Interviewer: The starting design is an 85-residue minibinder against a CBS domain-containing protein from Nitrosotalea.

The target sequence is MVMALAAHHVDIPHKTLGMIDDTTKDLPKVVSNPDGITVSSIMTRNVVTIDHTKTAHDAAVLMMEKRIGCVIITAYGKPFGIVTERDLARIVATLNMSNKCLILSYLASRPLIYANPTVTIQEAANILARYNIDHLPVLEGDKIVGMVTTRDLAMYLLYA

The binder starts as GKETYDIGGIIFESEEEVFFMIRPQIQIIKEYKNDEEFYKFFKKNFAKFVKESGFTADEVEEHLREVYGDLDEDTLEILEFLRNQ

The predicted pose of the binder on its target:
Amino acid sequence: MVMALAAHHVDIPHKTLGMIDDTTKDLPKVVSNPDGITVSSIMTRNVVTIDHTKTAHDAAVLMMEKRIGCVIITAYGKPFGIVTERDLARIVATLNMSNKCLILSYLASRPLIYANPTVTIQEAANILARYNIDHLPVLEGDKIVGMVTTRDLAMYLLYA
Amino acid sequence: GKETYDIGGIIFESEEEVFFMIRPQIQIIKEYKNDEEFYKFFKKNFAKFVKESGFTADEVEEHLREVYGDLDEDTLEILEFLRNQ
């Protein structure tokens, strides 16, 4: 579940840097359990970022070196978007261009779909499934505090 | 009316959401194939998840074939385990 950063009295449960400033938009209400386990208890806290002026090649090298499947793209130190191994593979398969020429600010998956630390694992599972994404950044304001993945949730389910 | 699936303390609101979480569980189980203790433990808990969802092993197989086409031997072994529950 993503939290809306709304200036209105309307309950808007979804907020992203690219999507969420439309506070008049009604979003589907997400089922939540306020007593449930939160994303903060299962999330990976070591989130890797890369500046939006870097290239797809730089991102690919970083993912390989850190053995990670995604990085958060930043602009002026703030979350801007996300790029995944799946995104890079699709680019290689479909574009006849050098990864060294492809700037991340143009390639980033935007808007960034994210959650705050108090989102429950139930809400996170629903968000990941609804948007068909494997990675959900966890933000507190503009600060990247973690990442929760479909693998994290699957491990939780397998230990239940 | 609405259908919900209350599985492992998580409420899923569609079959699509349940199957979205089935696939990564199978991948994790395959990773533990050579760790007999975790392999058995994860298969048992996965079978419980599937049973609570109300899906049969055949229904799970059908959805996996829709996504992946031919299934590897490790996946087929997990499905056979489900059939024997």

How does it sit?

Designer: It covers a mostly helical, largely hydrophobic surface. The binder's first helix lays Glu17 and Phe20 near target Ala129, and Met21, Pro24, Gln25, Ile28 and Ile29 along the target helix spanning Thr150 to Tyr159, while its Glu31 forms a salt bridge with target Arg151. The binder's second helix brings Phe38, Phe41, Phe42, Asn45 and Phe49 around target Leu157, Leu158 and Tyr159. From a strand, binder Ile10 and Ile11 reach target Gln122. All structures and binding effects here are computed, not measured, and may be mistaken.

Interviewer: What happens with glutamine in place of the binder's Ile28?

Designer: The change is predicted to be harmless, but no better, so the parent sequence, our best so far, stays. Isoleucine touches target Arg151, Ala154, Met155 and Leu158. Glutamine gives up Ala154 and Leu158 but hydrogen-bonds to Arg151, and binder Tyr32 and Phe42 settle against Met155. These gains may offset the lost packing.

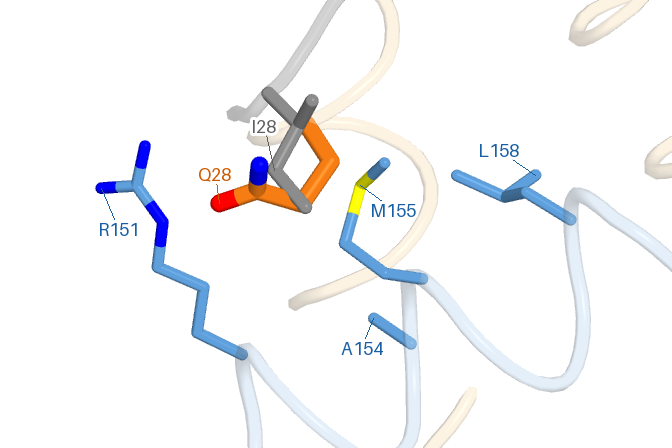
Glutamine in place of Ile28 near Arg151, Ala154, Met155 and Leu158, with the old side chain gray, the new one orange and target residues blue. In every panel, a dashed line is a polar contact in that particular model; the text counts only contacts that most of the models share.

Interviewer: And asparagine in place of Phe42, in the second helix?

Designer: That variant ranks lower. The phenyl ring rests against target Leu158 and Tyr159, whereas asparagine offers only a hydrogen bond to Tyr159. Binder Ile29 also loses Leu158, and Gln25 loses Leu157. A small polar group seems a poor substitute for broad hydrophobic cover.

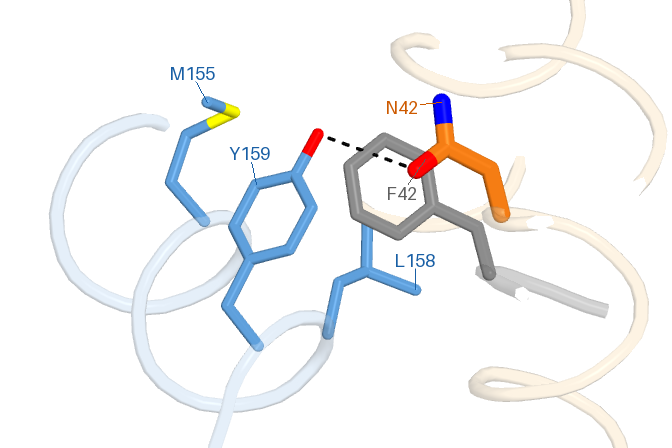
Asparagine in place of Phe42, with target Met155, Leu158 and Tyr159.

Interviewer: What about methionine in place of Glu13, in a binder loop?

Designer: Predicted affinity falls sharply, and the variant cannot be placed reliably on the target. Glu13 has no consistent target contact to lose, so the contacts don't explain this.

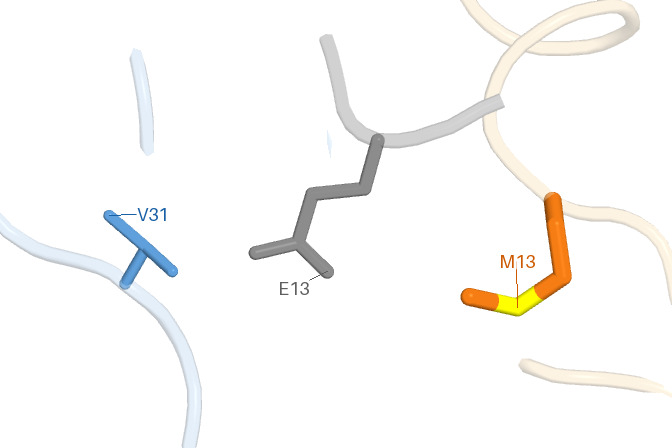
Methionine in place of Glu13, overlaid on the parent's pose, with target Val31.

Interviewer: Suppose it is aspartate in place of Glu13.

Designer: The ranking is about level, and the parent sequence stays. Aspartate grazes target Pro28 and Asn126, while binder Ile11 loses its packing against Gln122. Both acids are tolerated where methionine is not, so this loop may prefer a charged or polar residue.

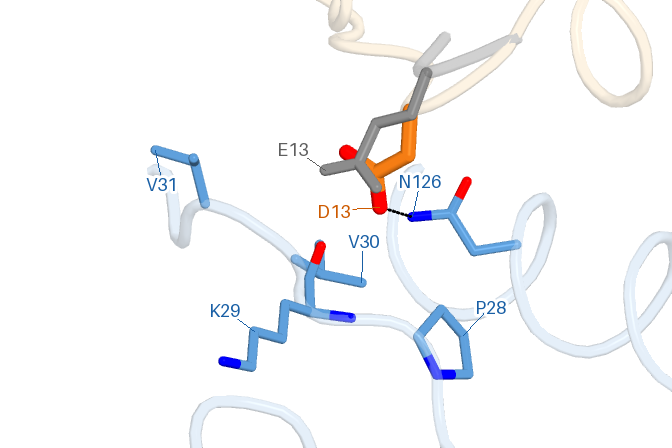
Aspartate in place of Glu13, with target Pro28 to Val31 and Asn126.

Interviewer: How does glutamine in place of the binder's Asn45 fare?

Designer: It is disfavored by the calculation. Asparagine lies against target Leu158 and hydrogen-bonds to its backbone. Glutamine does both and also bonds to the backbone of Ala160, but binder Ile29 loses Leu158, and there are small gains elsewhere. Perhaps the longer side chain disturbs the fit at the end of the target helix.

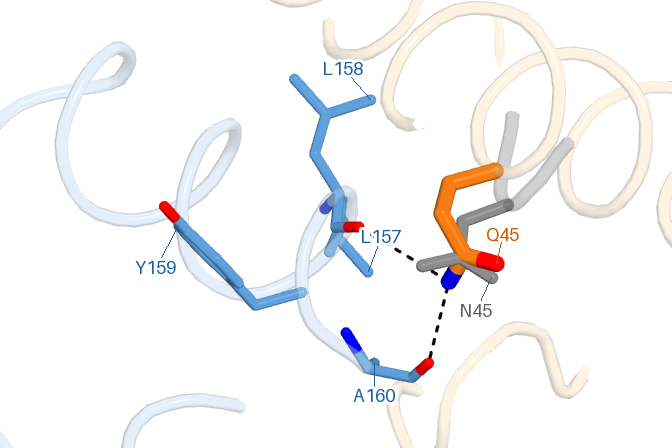
Glutamine in place of Asn45, with target Leu157 to Ala160.

Interviewer: Take threonine in place of Glu31, in the first helix.

Designer: That is predicted to be very harmful, and no dependable binding arrangement emerges. Glutamate supplies the salt bridge to target Arg151. Threonine is short, uncharged and less suited to a helix, so losing that charge pair is a likely cause, though perhaps not the only one.

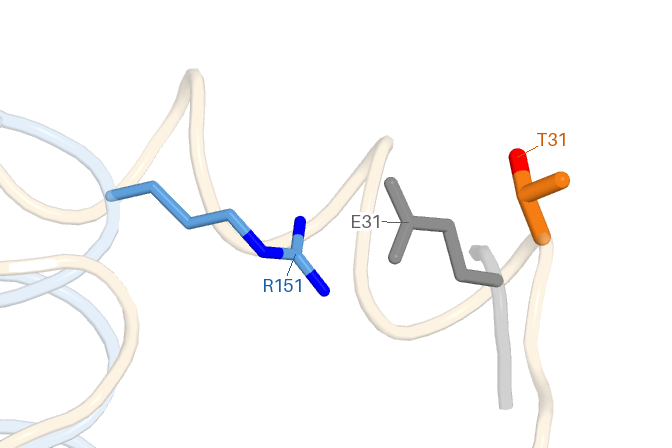
Threonine in place of Glu31, overlaid on the parent's pose, with target Arg151.

Interviewer: What does asparagine in place of the neighboring Tyr32 do?

Designer: Predicted affinity falls. Tyrosine only brushes target Met155, and asparagine has no lasting contact. However, binder Ile29 loses target Leu158 and binder Phe38 loses target Tyr159, which suggests that the ring helps position other interface residues.

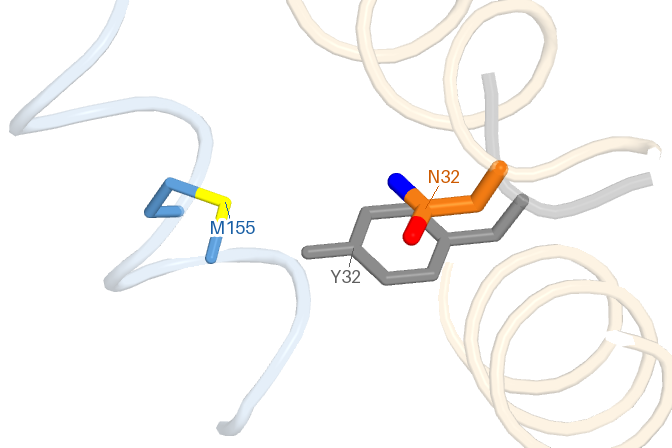
Asparagine in place of Tyr32, with target Met155.

Interviewer: And tyrosine in place of the binder's Phe42?

Designer: It ranks lower. The ring still meets target Leu158 and Tyr159, but binder Phe38 loses Tyr159. The added hydroxyl may crowd this aromatic cluster or be awkward to bury. Together with the asparagine result, that points to a preference for a wholly nonpolar ring.

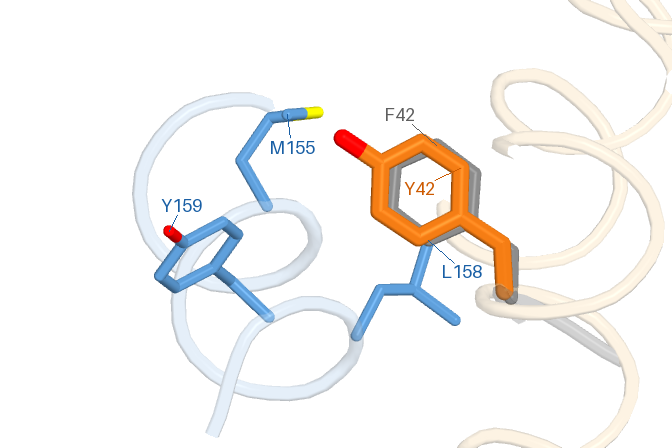
Tyrosine in place of Phe42, with target Met155, Leu158 and Tyr159.

Interviewer: What about tyrosine in place of Phe38, in the same helix?

Designer: The calculation is essentially indifferent, so the change is not kept. Either ring lies against target Tyr159, and presumably the hydroxyl has room here. Elsewhere, binder Ile11 trades packing against target Gln122 for a backbone hydrogen bond to it.

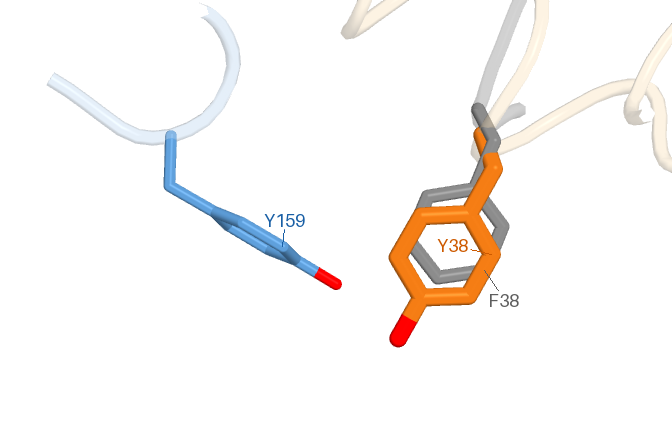
Tyrosine in place of Phe38, with target Tyr159.

Interviewer: In the first helix, how does isoleucine in place of Phe20 do?

Designer: The calculation disfavors it. Phenylalanine spans target Leu128, Ala129 and Thr150, but isoleucine retains only Ala129, and binder Met21 loses target Ala154. Being hydrophobic is apparently not enough, as this position seems to need the reach of a ring.

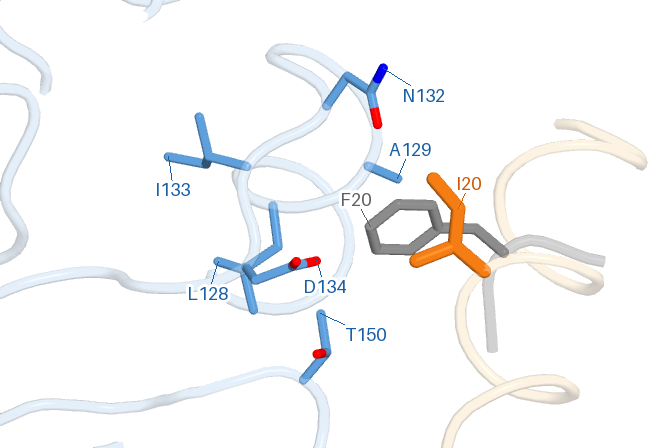
Isoleucine in place of Phe20, with target Leu128, Ala129, Asp134 and Thr150 among the surrounding residues.

Interviewer: Then methionine in place of Phe46, in the second helix?

Designer: This variant ranks lower. Both side chains make only glancing contact with target Leu158, so the interface offers no clear explanation. The ring might support the binder's own fold.

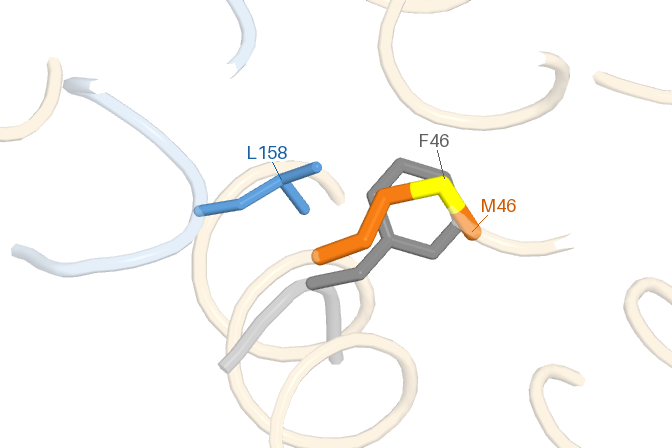
Methionine in place of Phe46, with target Leu158.

Interviewer: What happens with tyrosine in place of the binder's Phe20?

Designer: Predicted affinity rises, and this variant becomes the parent sequence. The ring keeps target Ala129 and Thr150 and exchanges Leu128 for Asn132. Tyrosine also hydrogen-bonds to target Asp134 and the backbone of Ile133, and binder Pro24 picks up Thr150. The likely advantage is that it keeps the reach isoleucine lacks while bringing a hydroxyl to polar partners beside the hydrophobic patch.

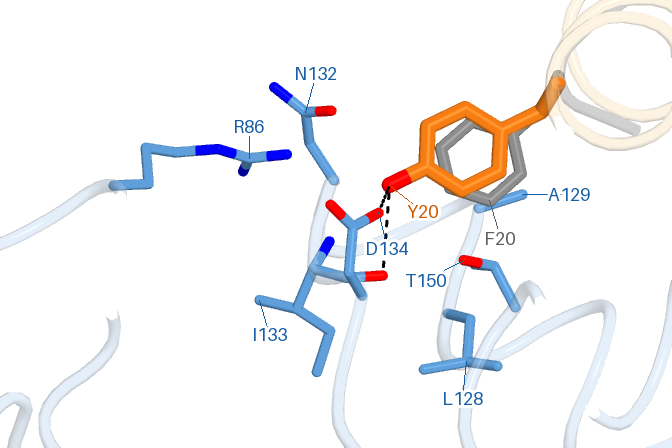
Tyrosine in place of Phe20, with target Ala129, Asn132, Ile133, Asp134 and Thr150 among the surrounding residues.

Interviewer: On that parent, what about tyrosine in place of Ile28?

Designer: It is predicted to be harmful. Tyrosine retains target Arg151, Met155 and Leu158 but not Ala154. Binder Met21 also loses Ala154, and Tyr20 loses its packing against Thr150. Since the slimmer glutamine is tolerated, the ring may be too bulky to let the helices sit closely.

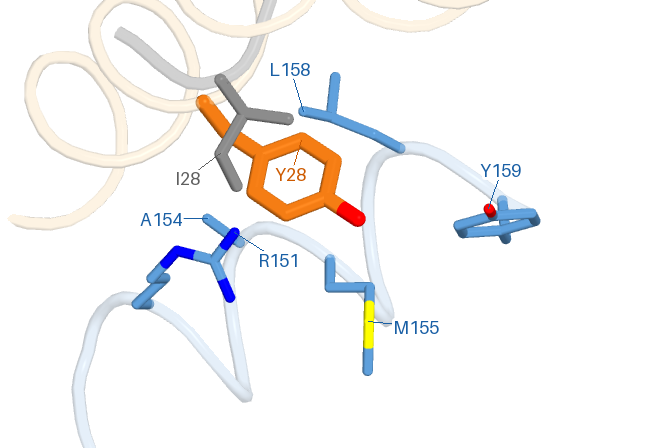
Tyrosine in place of Ile28, with target Arg151, Ala154, Met155, Leu158 and Tyr159.

Interviewer: And phenylalanine in place of Gln25, in the same helix?

Designer: The variant ranks below its parent. Both residues touch target Ala154, Leu157 and Leu158. Although binder Tyr20 gains contacts in the target's loop, binder Met21 and Phe49 lose Leu157, and Ile29 loses Leu158. The ring appears to displace neighbors that already cover those leucines.

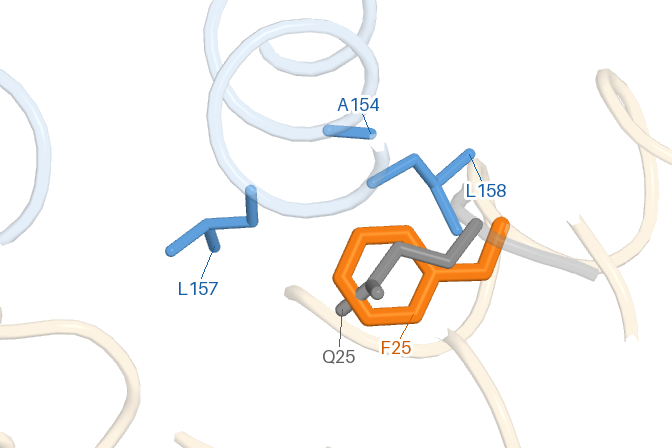
Phenylalanine in place of Gln25, with target Ala154, Leu157 and Leu158.

Interviewer: How does valine in place of the binder's Pro24 fare?

Designer: It is favored by the calculation and joins Tyr20 in the parent sequence. Proline touches target Thr150 and Ala154, and valine only Ala154. Binder Tyr20 also loses packing against Ala129 and Asn132, and Ile10 against Gln122, so the contacts don't account for the gain. One possibility is that valine steadies the helix by restoring the backbone NH that proline lacks.

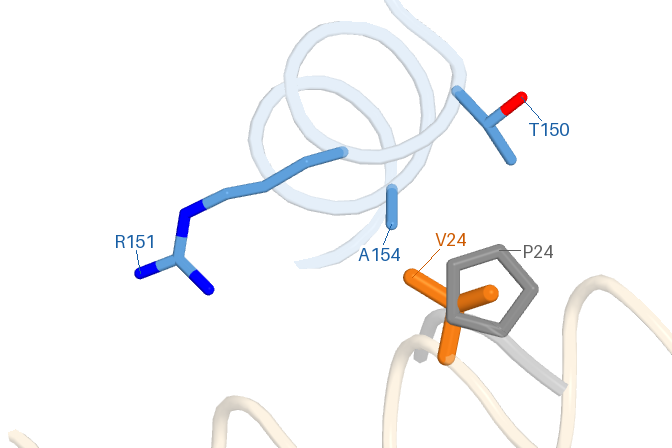
Valine in place of Pro24, with target Thr150, Arg151 and Ala154.

Interviewer: What about serine in place of Ile10, in the binder's second strand?

Designer: It ranks far lower, and the model finds no trustworthy placement for it. In the current parent, isoleucine nestles against target Ile121, Tyr156 and Leu157. Small, polar serine probably leaves that hydrophobic group uncovered, removing an anchor.

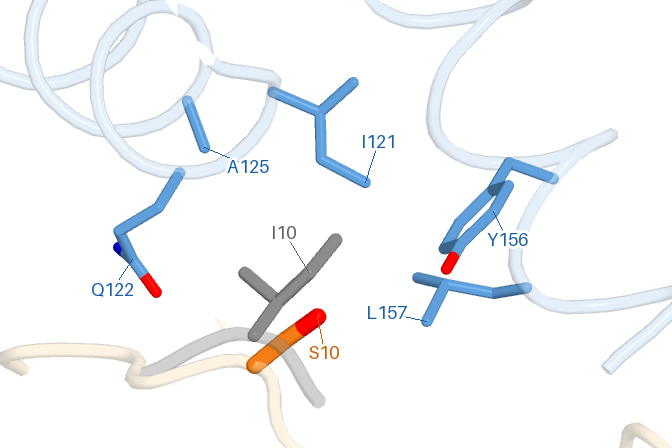
Serine in place of Ile10, overlaid on the parent's pose, with target Ile121, Gln122, Ala125, Tyr156 and Leu157.

Interviewer: Suppose the binder has methionine in place of Asn45.

Designer: Predicted affinity drops steeply, and how this variant would dock is uncertain. Methionine's side chain cannot donate asparagine's hydrogen bond to the backbone of target Leu158. Glutamine keeps the bond and suffers less, which suggests that both the amide and its short reach matter.

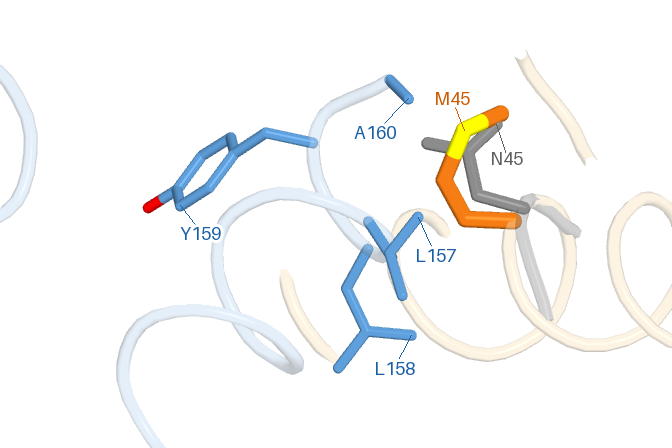
Methionine in place of Asn45, overlaid on the parent's pose, with target Leu157 to Ala160.

Interviewer: And glutamate in place of Ile7, in the binder's first strand?

Designer: That is disfavored by the calculation. Isoleucine just skims target Leu157, and glutamate makes no persistent contact. So small a loss explains little, though a charge might unsettle the binder's own hydrophobic packing.

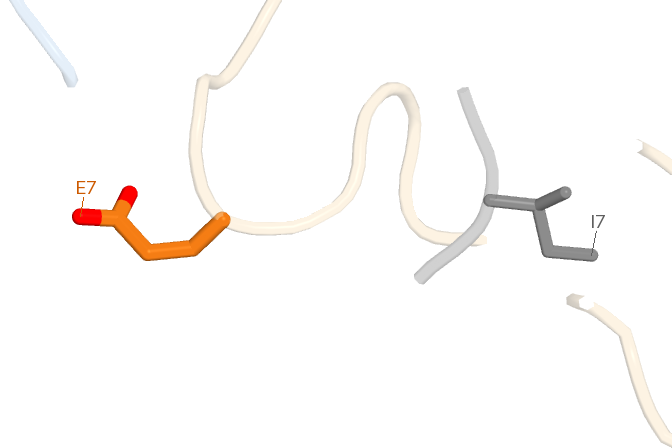
Glutamate in place of Ile7, with the parent binder overlaid on the new pose and no target residue close enough to draw.

Interviewer: Which design is best overall?

Designer: The one with tyrosine in place of Phe20 and valine in place of Pro24. It ranks far higher than the start, and its interface is predicted with confidence.

Its sequence is GKETYDIGGIIFESEEEVFYMIRVQIQIIKEYKNDEEFYKFFKKNFAKFVKESGFTADEVEEHLREVYGDLDEDTLEILEFLRNQ

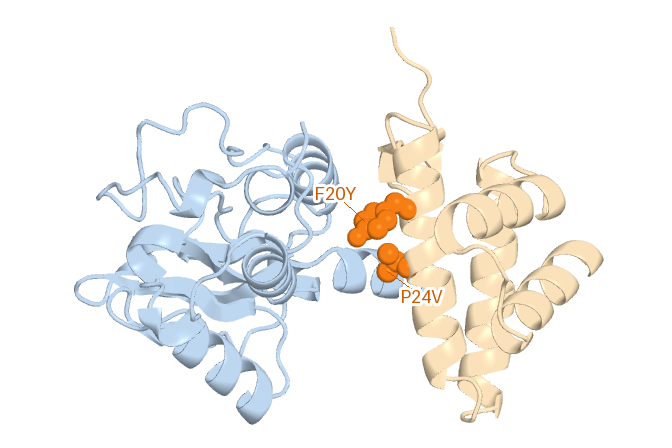
The whole final complex, with the target pale blue, the binder pale orange and the changed side chains, Tyr20 and Val24, as orange spheres.

Interviewer: So what does this target want from a binder?

Designer: The predictions favor close hydrophobic cover with a few well-placed polar groups. Binder Ile10 covers target Ile121, Tyr156 and Leu157. Binder Met21, Val24, Gln25, Ile28 and Ile29 follow the target helix around Ala154 and Leu158, with valine preferred to proline at 24 and glutamine tolerated at 28. Binder rings at 38, 41 and 42 surround target Tyr159, with a hydroxyl acceptable at 38 but not at 42.

For polar contacts, the calculation favors binder Tyr20 reaching target Asp134, binder Glu31 pairing with target Arg151, and binder Asn45 bonding to the backbone of target Leu158.

It disfavors bulky rings at binder positions 25 and 28, small polar residues at 10 and 42, isoleucine at 20 and longer side chains at 45. Binder Ile7, Glu13, Tyr32 and Phe46 also call for care, since changing them can lower predicted affinity even though they make little or no contact with the target.